# A nanobody against a cyanobacterial NTF2 family protein

A lone arginine projects from a helix at this site on a nuclear transport factor 2 family protein from Cyanophyceae. The site also includes leucines, aromatic side chains and loops with exposed backbone.

Target sequence: MPLTQTVQAFFDAYTAHDIPAMLALCSPTATFRYVPLADTGTGSIHKAAARLWQLYVDSFPDFKTQVINLIEGKDSTVVCETLNSGTQAQDIGNIQNKGGTLSVPHLFIFEFNTQDLIEKIIAFWDNDTIYAQLEHTETHN

Starting nanobody: QVQLQESGGGLVQAGGSLRLSCAASGNTNGLFVMGWYRQAPGKEREFVAAINEDGITEYADSVKGRFTISRDNAKNTVYLQMNSLKPEDTAVYYCASLIVEYWGQGTQVTVSS

Structure prediction before any mutation:
């Protein structure tokens, strides 16, 4: 099966809010790196990323990921551009629920192991755009 | 929703040590990355240290080797062990959650010559 089909299935599961189906495409040792969150934005997919994905689908009940481009790279990699969207339905930290809508491009790099399971996910996005769309105003304490 | 409560600040002589604590309460499921920032009078708030729930850490260059961040996930508490303190470490230290953003009220650390 082409690795691009696995990436499409991953985002189809995300749009269906099916976190177990997303995890089934990942190796047990899979890791993630959320580049806007620096070195501490790394961790185990099955622990930290799964909880973050659940938080996003809970916070945006209409959350979806639209695959815009899929590009097969060298060394068992796939690059995927998505548009992630949804309407906020609960507070997310200091981002008060104002019913704001999110529509933010993301870029993902998927690395696969020799059994064609996802071994690493690297994500890029503009976090300031998320804050602006959800009308988050920074305040000084 | 989430409250962050810092403690452990105070006055210490140069070369001394302090341990800051930050206890989180409320709906803590989104507290993936926790950290410390500091702000000295007339300066911008600057990053000090961060730790994720897997124990991966990051430090500002100015504190590396002197400060150690740790966390107890069961207690939702983050610690900053500050050794070999210098007068330039004098600041208000803020505990923060970084992915799901929350801020504490800050605790004063003053290092005298």
């Amino acid at each position: 099966m082409p690795l691009t089909q696995t990436v499409q299935a991953f985002f189809d599961a995300y749009t269906a809010h099916d976190i177990p189906a997303m995890l089934a495409l990942c190796s047990p040792t899979a890791t993630f790196r959320y580049v806007p969150l620096a070195d501490t934005g790394t961790g185990s997919i099955h622990k930290a990323a799964a909880r973050l994905w659940q938080l996003y689908v809970d916070s945006f009940p209409d959350f979806k990921t639209q695959v815009i481009n899929l590009i097969e790279g060298k060394d068992s990699t796939v690059v995927c551009e998505t548009l992630n969207s949804g309407t906020q339905a609960q507070d997310i930290g200091n981002i008060q629920n104002k019913g704001g809508t999110l529509s933010v491009p993301h870029l993902f790099i998927f690395e696969f192991n020799t059994q064609d399971l996802i071994e690493k996910i690297i994500a890029f996005w503009d976090n300031d755009t998320i804050y602006a769309q959800l009308e988050h105003t920074e305040t000084h304490n | 929703q989430v409250q962050l409560q810092e403690s452990g600040g105070g006055l210490v002589q140069a070369g001394g040590s302090l341990r800051l604590s930050c206890a989180a309460s409320g709906n803590t499921n989104g507290l993936f990355v926790m950290g410390w920032y500091r702000q000295a009078p007339g300066k911008e708030r600057e990053f000090v240290a961060a730790i994720n729930e897997d124990g991966i850490t990051e430090y500002a260059d100015s504190v590396k080797g002197r400060f150690t961040i740790s966390r107890d996930n069961a207690k939702n508490t983050v610690y900053l062990q500050m050794n070999s303190l210098k007068p330039e470490d004098t600041a208000v230290y803020y505990c923060a959650s970084l992915i799901v953003e929350y801020w504490g009220q800050g605790t004063q650390v003053t290092v005298s010559s």

The structures and binding effects described here, however believable, were computed and never measured. Residues are numbered sequentially along each chain, not by an antibody scheme. Each design was made from the parent, meaning the best design so far.

## CDR2 and the target's arginine

The first edit, E53Y, replaced a CDR2 glutamate that formed a salt bridge with target R51. It was predicted to be harmless but no improvement, and was not kept. The tyrosine lay against target K47, A48 and R51, while binder D54 gained a hydrogen bond to target S44. These contacts may have offset the lost charge pair.

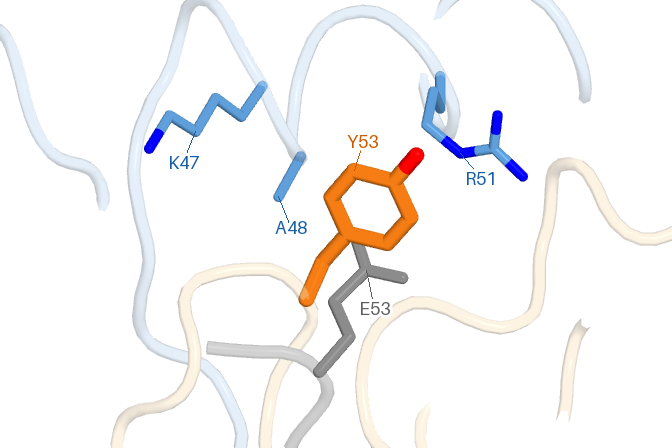
E53Y beside target K47, A48 and R51, with the old side chain gray, the new one orange and target residues blue. These views use one predicted model apiece and draw its polar contacts as dashes; the text counts only contacts that most of the models share.

N52K changed a CDR2 asparagine that touched target T40 and hydrogen-bonded to the backbone of T40 and T42. The modelled interaction got weaker, and the parent stayed. No reliable pose emerged, but a long, charged lysine probably could not reproduce the short amide's bonds.

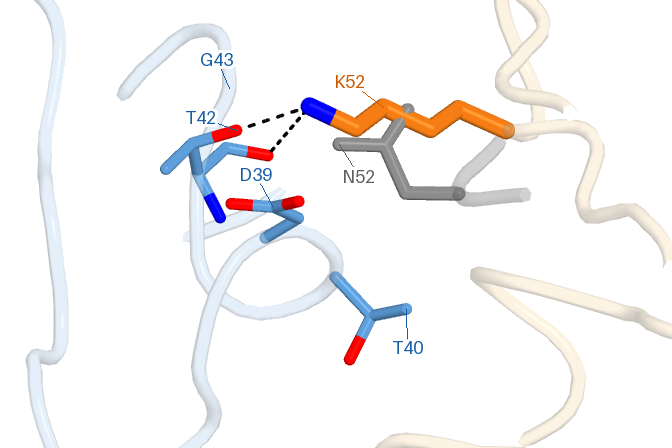
N52K near target D39, T40, T42 and G43.

## CDR3 and its neighboring loops

The next design combined V100L and E101P in CDR3. The valine had touched target I92, and the glutamate had hydrogen-bonded to target H136 and, through its backbone, to N94. The pair was computed to be favorable, and this design became the parent. L100 reached target L55 and Y56 as well as I92, P101 met target Y131, and the backbone of binder W103 bonded to target N94. Wider hydrophobic contact was a likely reason, though this design could not separate the two edits.

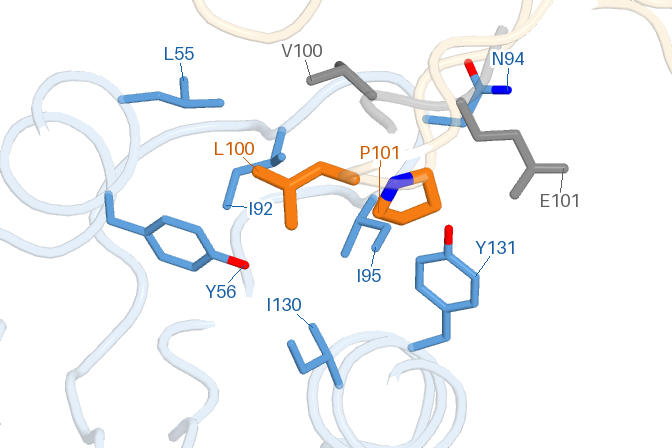
V100L and E101P among target L55, Y56, I92, N94 and Y131.

In CDR1, N29D put a negative charge where asparagine had rested against target R51. The predicted effect was neutral, so the edit was left out. Aspartate still touched R51 but formed no salt bridge, which may explain why the charge added little.

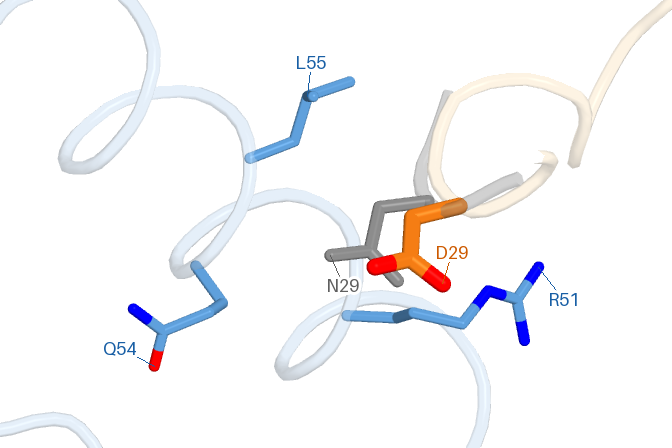
N29D beside target R51, Q54 and L55.

I56T and I99R together replaced a CDR2 isoleucine touching target D39 and a CDR3 isoleucine touching target L37 and L52. The combination was expected to hurt badly and was dropped. The binder could not be placed with confidence. Burying arginine's charge among leucines was a plausible cause, but the threonine may have contributed.

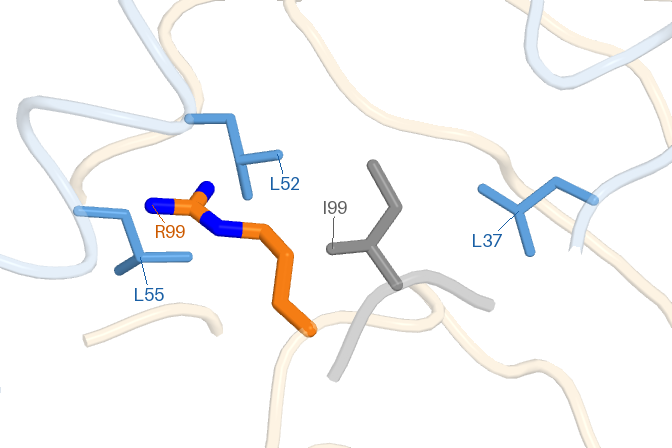
I99R, overlaid on the parent's pose, with target L37, L52 and L55.

Another design paired N52D with E53Q, altering the CDR2 residues that bonded to the backbone of target T40 and T42 and to the charge of R51. Its predicted effect was strongly negative, and the parent was retained. There was no dependable pose to inspect. Aspartate lacks asparagine's side-chain hydrogen-bond donor and glutamine cannot form a salt bridge, so either edit could have been responsible.

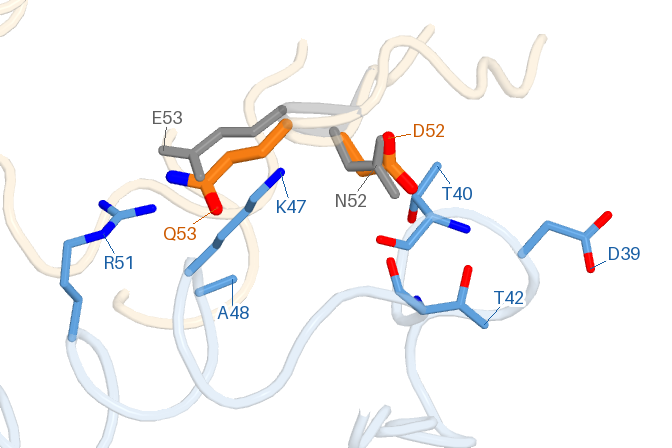
N52D and E53Q, overlaid on the parent's pose, with target D39, T40, T42 and R51.

N27W and N29V changed two CDR1 asparagines, the first grazing target L55 and the second lying against target R51. The modelled interaction became far weaker, and neither edit was kept. The pose was uncertain. Tryptophan's bulk or valine's branching might have distorted the loop.

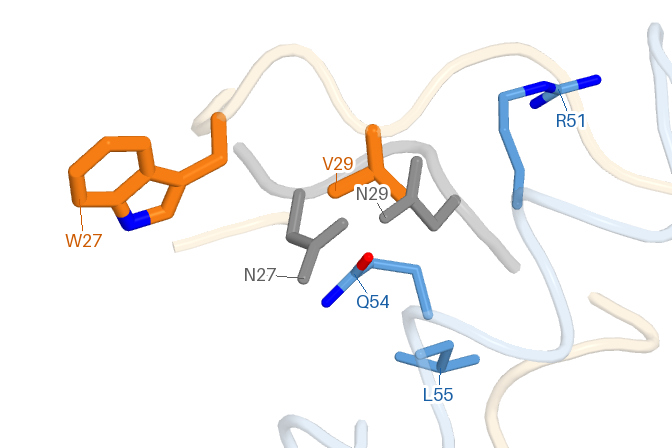
N27W and N29V, overlaid on the parent's pose, with target R51, Q54 and L55.

## CDR3 between the target's leucines and Y131

I99G removed the binder side chain that sat against target L37 and L52. It was predicted to be helpful and was carried forward. The backbone of G99 hydrogen-bonded to target N127, and that of binder L100 to target Y131, while P101 took over from L100 against target I92. Glycine's small size and flexibility probably let the main chain settle against these polar partners.

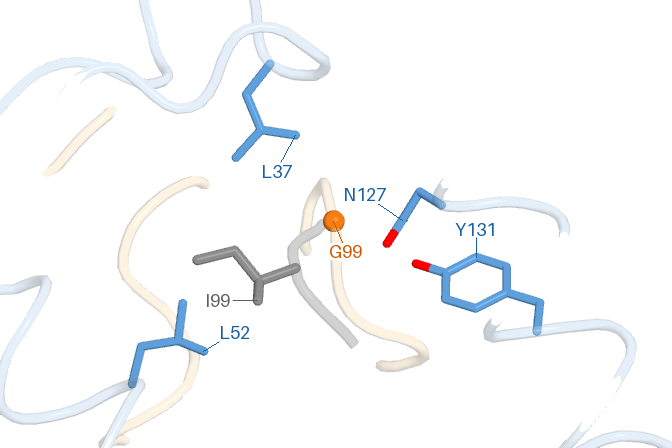
I99G with target L37, L52, N127 and Y131.

L100V restored the starting valine where leucine now touched target L52 and Y56 and bonded through its backbone to Y131. The reversal was computed to be unfavorable, so leucine stayed. Valine touched only target L55, and the backbone bonds from binder G99 to target N127 and from binder P101 to target N94 disappeared. Leucine's longer reach seemed to seat the surrounding loop as well.

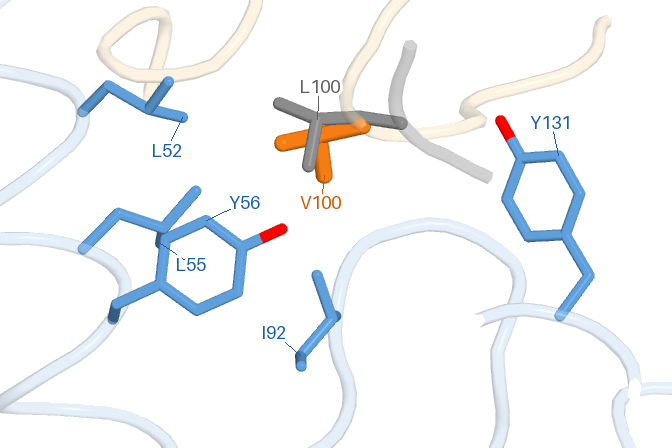
L100V among target L52, L55, Y56, I92 and Y131.

P101V replaced a proline that nestled among target I92, I95 and Y131 and shared a backbone hydrogen bond with N94. The edit was predicted to be very harmful and was discarded. Valine still touched I95 and Y131 but lost I92 and the N94 bond, and binder F32 shifted its contacts. The proline ring had probably supplied both a close fit and a useful backbone shape.

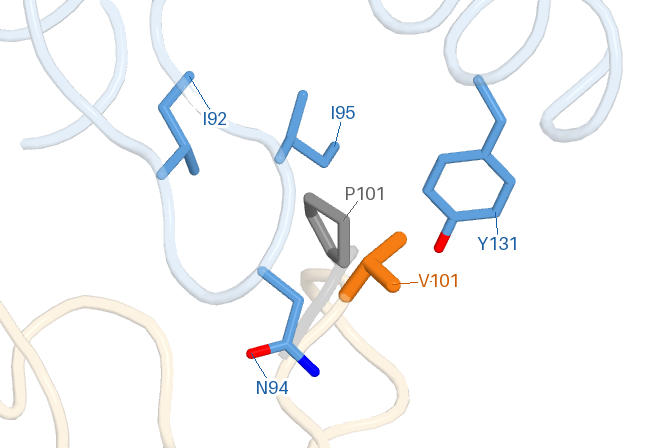
P101V with target I92, N94, I95 and Y131.

## CDR1 and the flanks of CDR3

N29Q lengthened the CDR1 amide resting on target R51. The predicted effect was negative, and asparagine remained. Glutamine kept that contact and added hydrogen bonds with R51, while binder Q1 lost its bond to the backbone of target G93. These contacts did not clearly explain the decline.

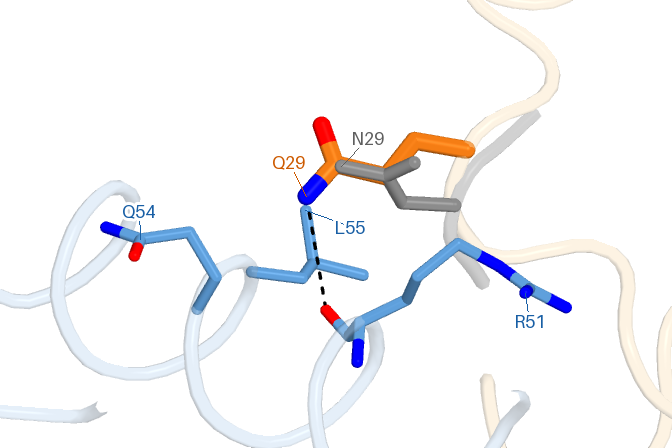
N29Q beside target R51, Q54 and L55.

Near the start of CDR3, L98P replaced a leucine that only brushed target L37 and T40. The modelled interaction got stronger, making this design the parent. Proline itself hardly reached L37, but binder G99 gained a backbone bond to target Y131, binder N52 gained a bond to target T42, and binder F32 met target L37. Some other contacts were lost. The benefit was probably indirect, through a loop held in a suitable shape.

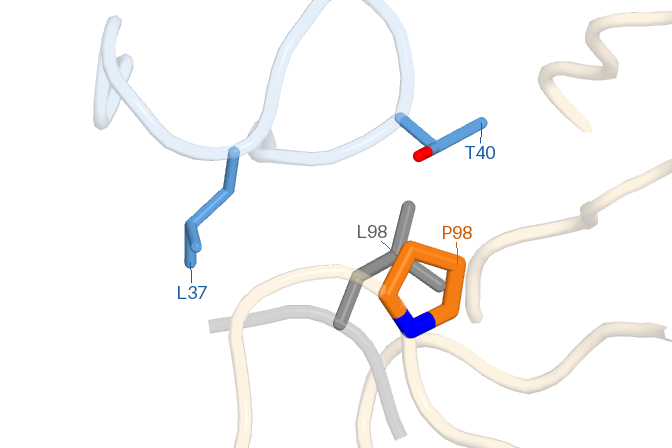
L98P near target L37 and T40.

N29D was tried again on this parent, where the asparagine still leaned on target R51. Predicted binding was essentially unchanged, and the edit was not adopted. The aspartate bonded to R51 through its backbone, again without a salt bridge, suggesting that nearby opposite charges were not enough.

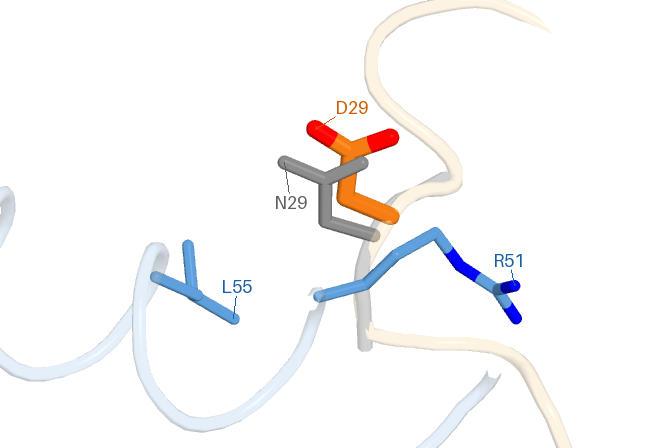
N29D with target R51 and L55.

N29Y and Y102K came together, changing the CDR1 contact with target R51 and the CDR3 tyrosine lying over target G93. The design was computed to be highly unfavorable and was set aside. It gave no trustworthy pose. Crowding at position 29, loss of the flat ring at 102, or both could have been the cause.

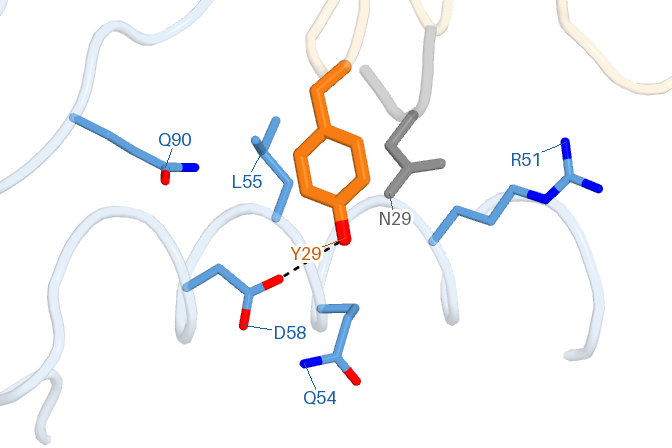
N29Y near target R51, Q54, L55, D58 and Q90.

F32D exchanged a CDR1 phenylalanine that contacted target L37, G41, A48 and the target's own F32. This edit was expected to hurt greatly, and the parent stood. The binder's placement became uncertain, plausibly because a small, charged side chain could neither fill that largely nonpolar patch nor stay hydrated in it.

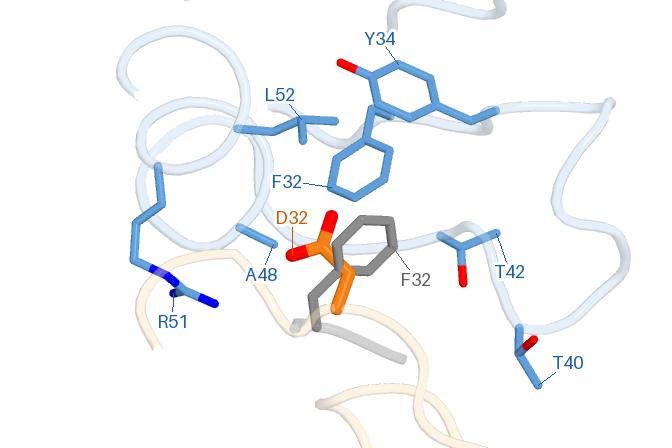
Binder F32D, overlaid on the parent's pose, with target F32, Y34, A48 and L52.

G30S added a side chain to a CDR1 glycine that skimmed target L52 and L55. It was predicted to be harmful, so glycine was kept. Serine made only faint contact with L55, and binder N29 gained a backbone bond to target R51. The contacts offered little explanation, though the loop may have needed glycine's flexibility.

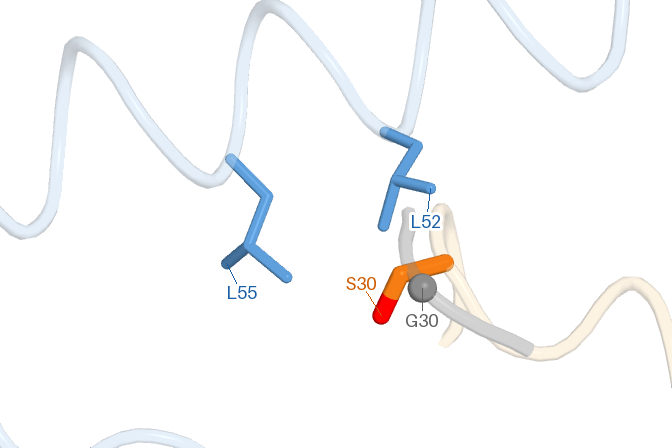
G30S beside target L52 and L55.

In CDR3, P101A removed the ring that touched target I92, I95 and Y131 alongside the backbone bond to N94. The modelled interaction weakened, and proline stayed. Alanine preserved the N94 bond and the contacts with I95 and Y131, and added a backbone bond to Y131, but lost I92. Both proline replacements thus gave up I92, and keeping the N94 bond may explain why alanine cost less than valine.

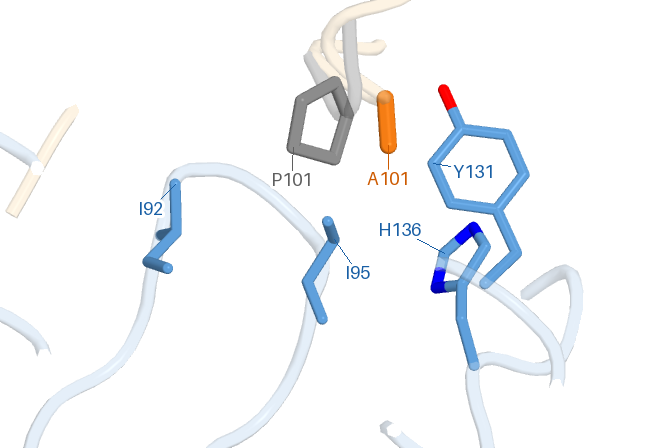
P101A with target I92, I95, Y131 and H136.

## The whole interface

The best design carried L98P, I99G, V100L and E101P, all in CDR3. Its predicted interaction was far stronger than that of the starting nanobody, and its interface was modelled with confidence.

Final sequence: QVQLQESGGGLVQAGGSLRLSCAASGNTNGLFVMGWYRQAPGKEREFVAAINEDGITEYADSVKGRFTISRDNAKNTVYLQMNSLKPEDTAVYYCASPGLPYWGQGTQVTVSS

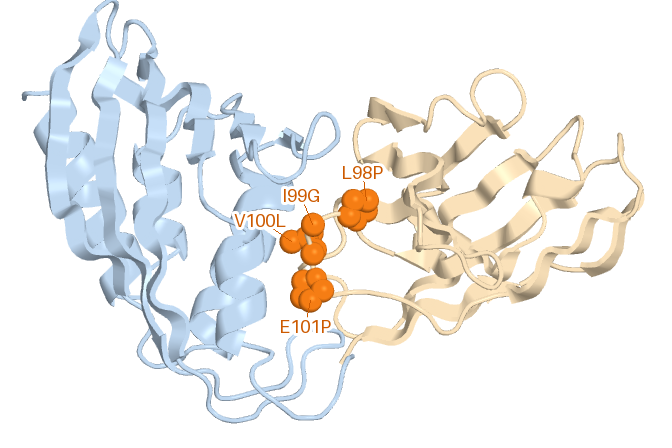
The final complex, with the target pale blue, the binder pale orange and side chains that differ from the start as orange spheres.

The predictions favored a CDR3 shaped to present its backbone to target N94, N127 and Y131. That meant proline at binder position 98, glycine at 99, leucine rather than valine at 100, and proline at 101 against target I92, I95 and Y131. Binder Y102 and W103 continued the contact along target G93 and N94, although neither was tested alone.

Elsewhere on the binder, the predictions favored keeping aromatic F32 on the nonpolar patch, glycine at 30, and the short amide of N52 against the backbone of target T40 and T42. Near target R51 there was some latitude, with glutamate or tyrosine at binder 53 and asparagine or aspartate at 29. The single edits to avoid were aspartate at 32, lysine at 52, glutamine at 29, serine at 30, valine at 100, and valine or alanine at 101. Arginine at 99, aspartate at 52 and large rings at 27 or 29 were also suspect, but each was tried only alongside another edit.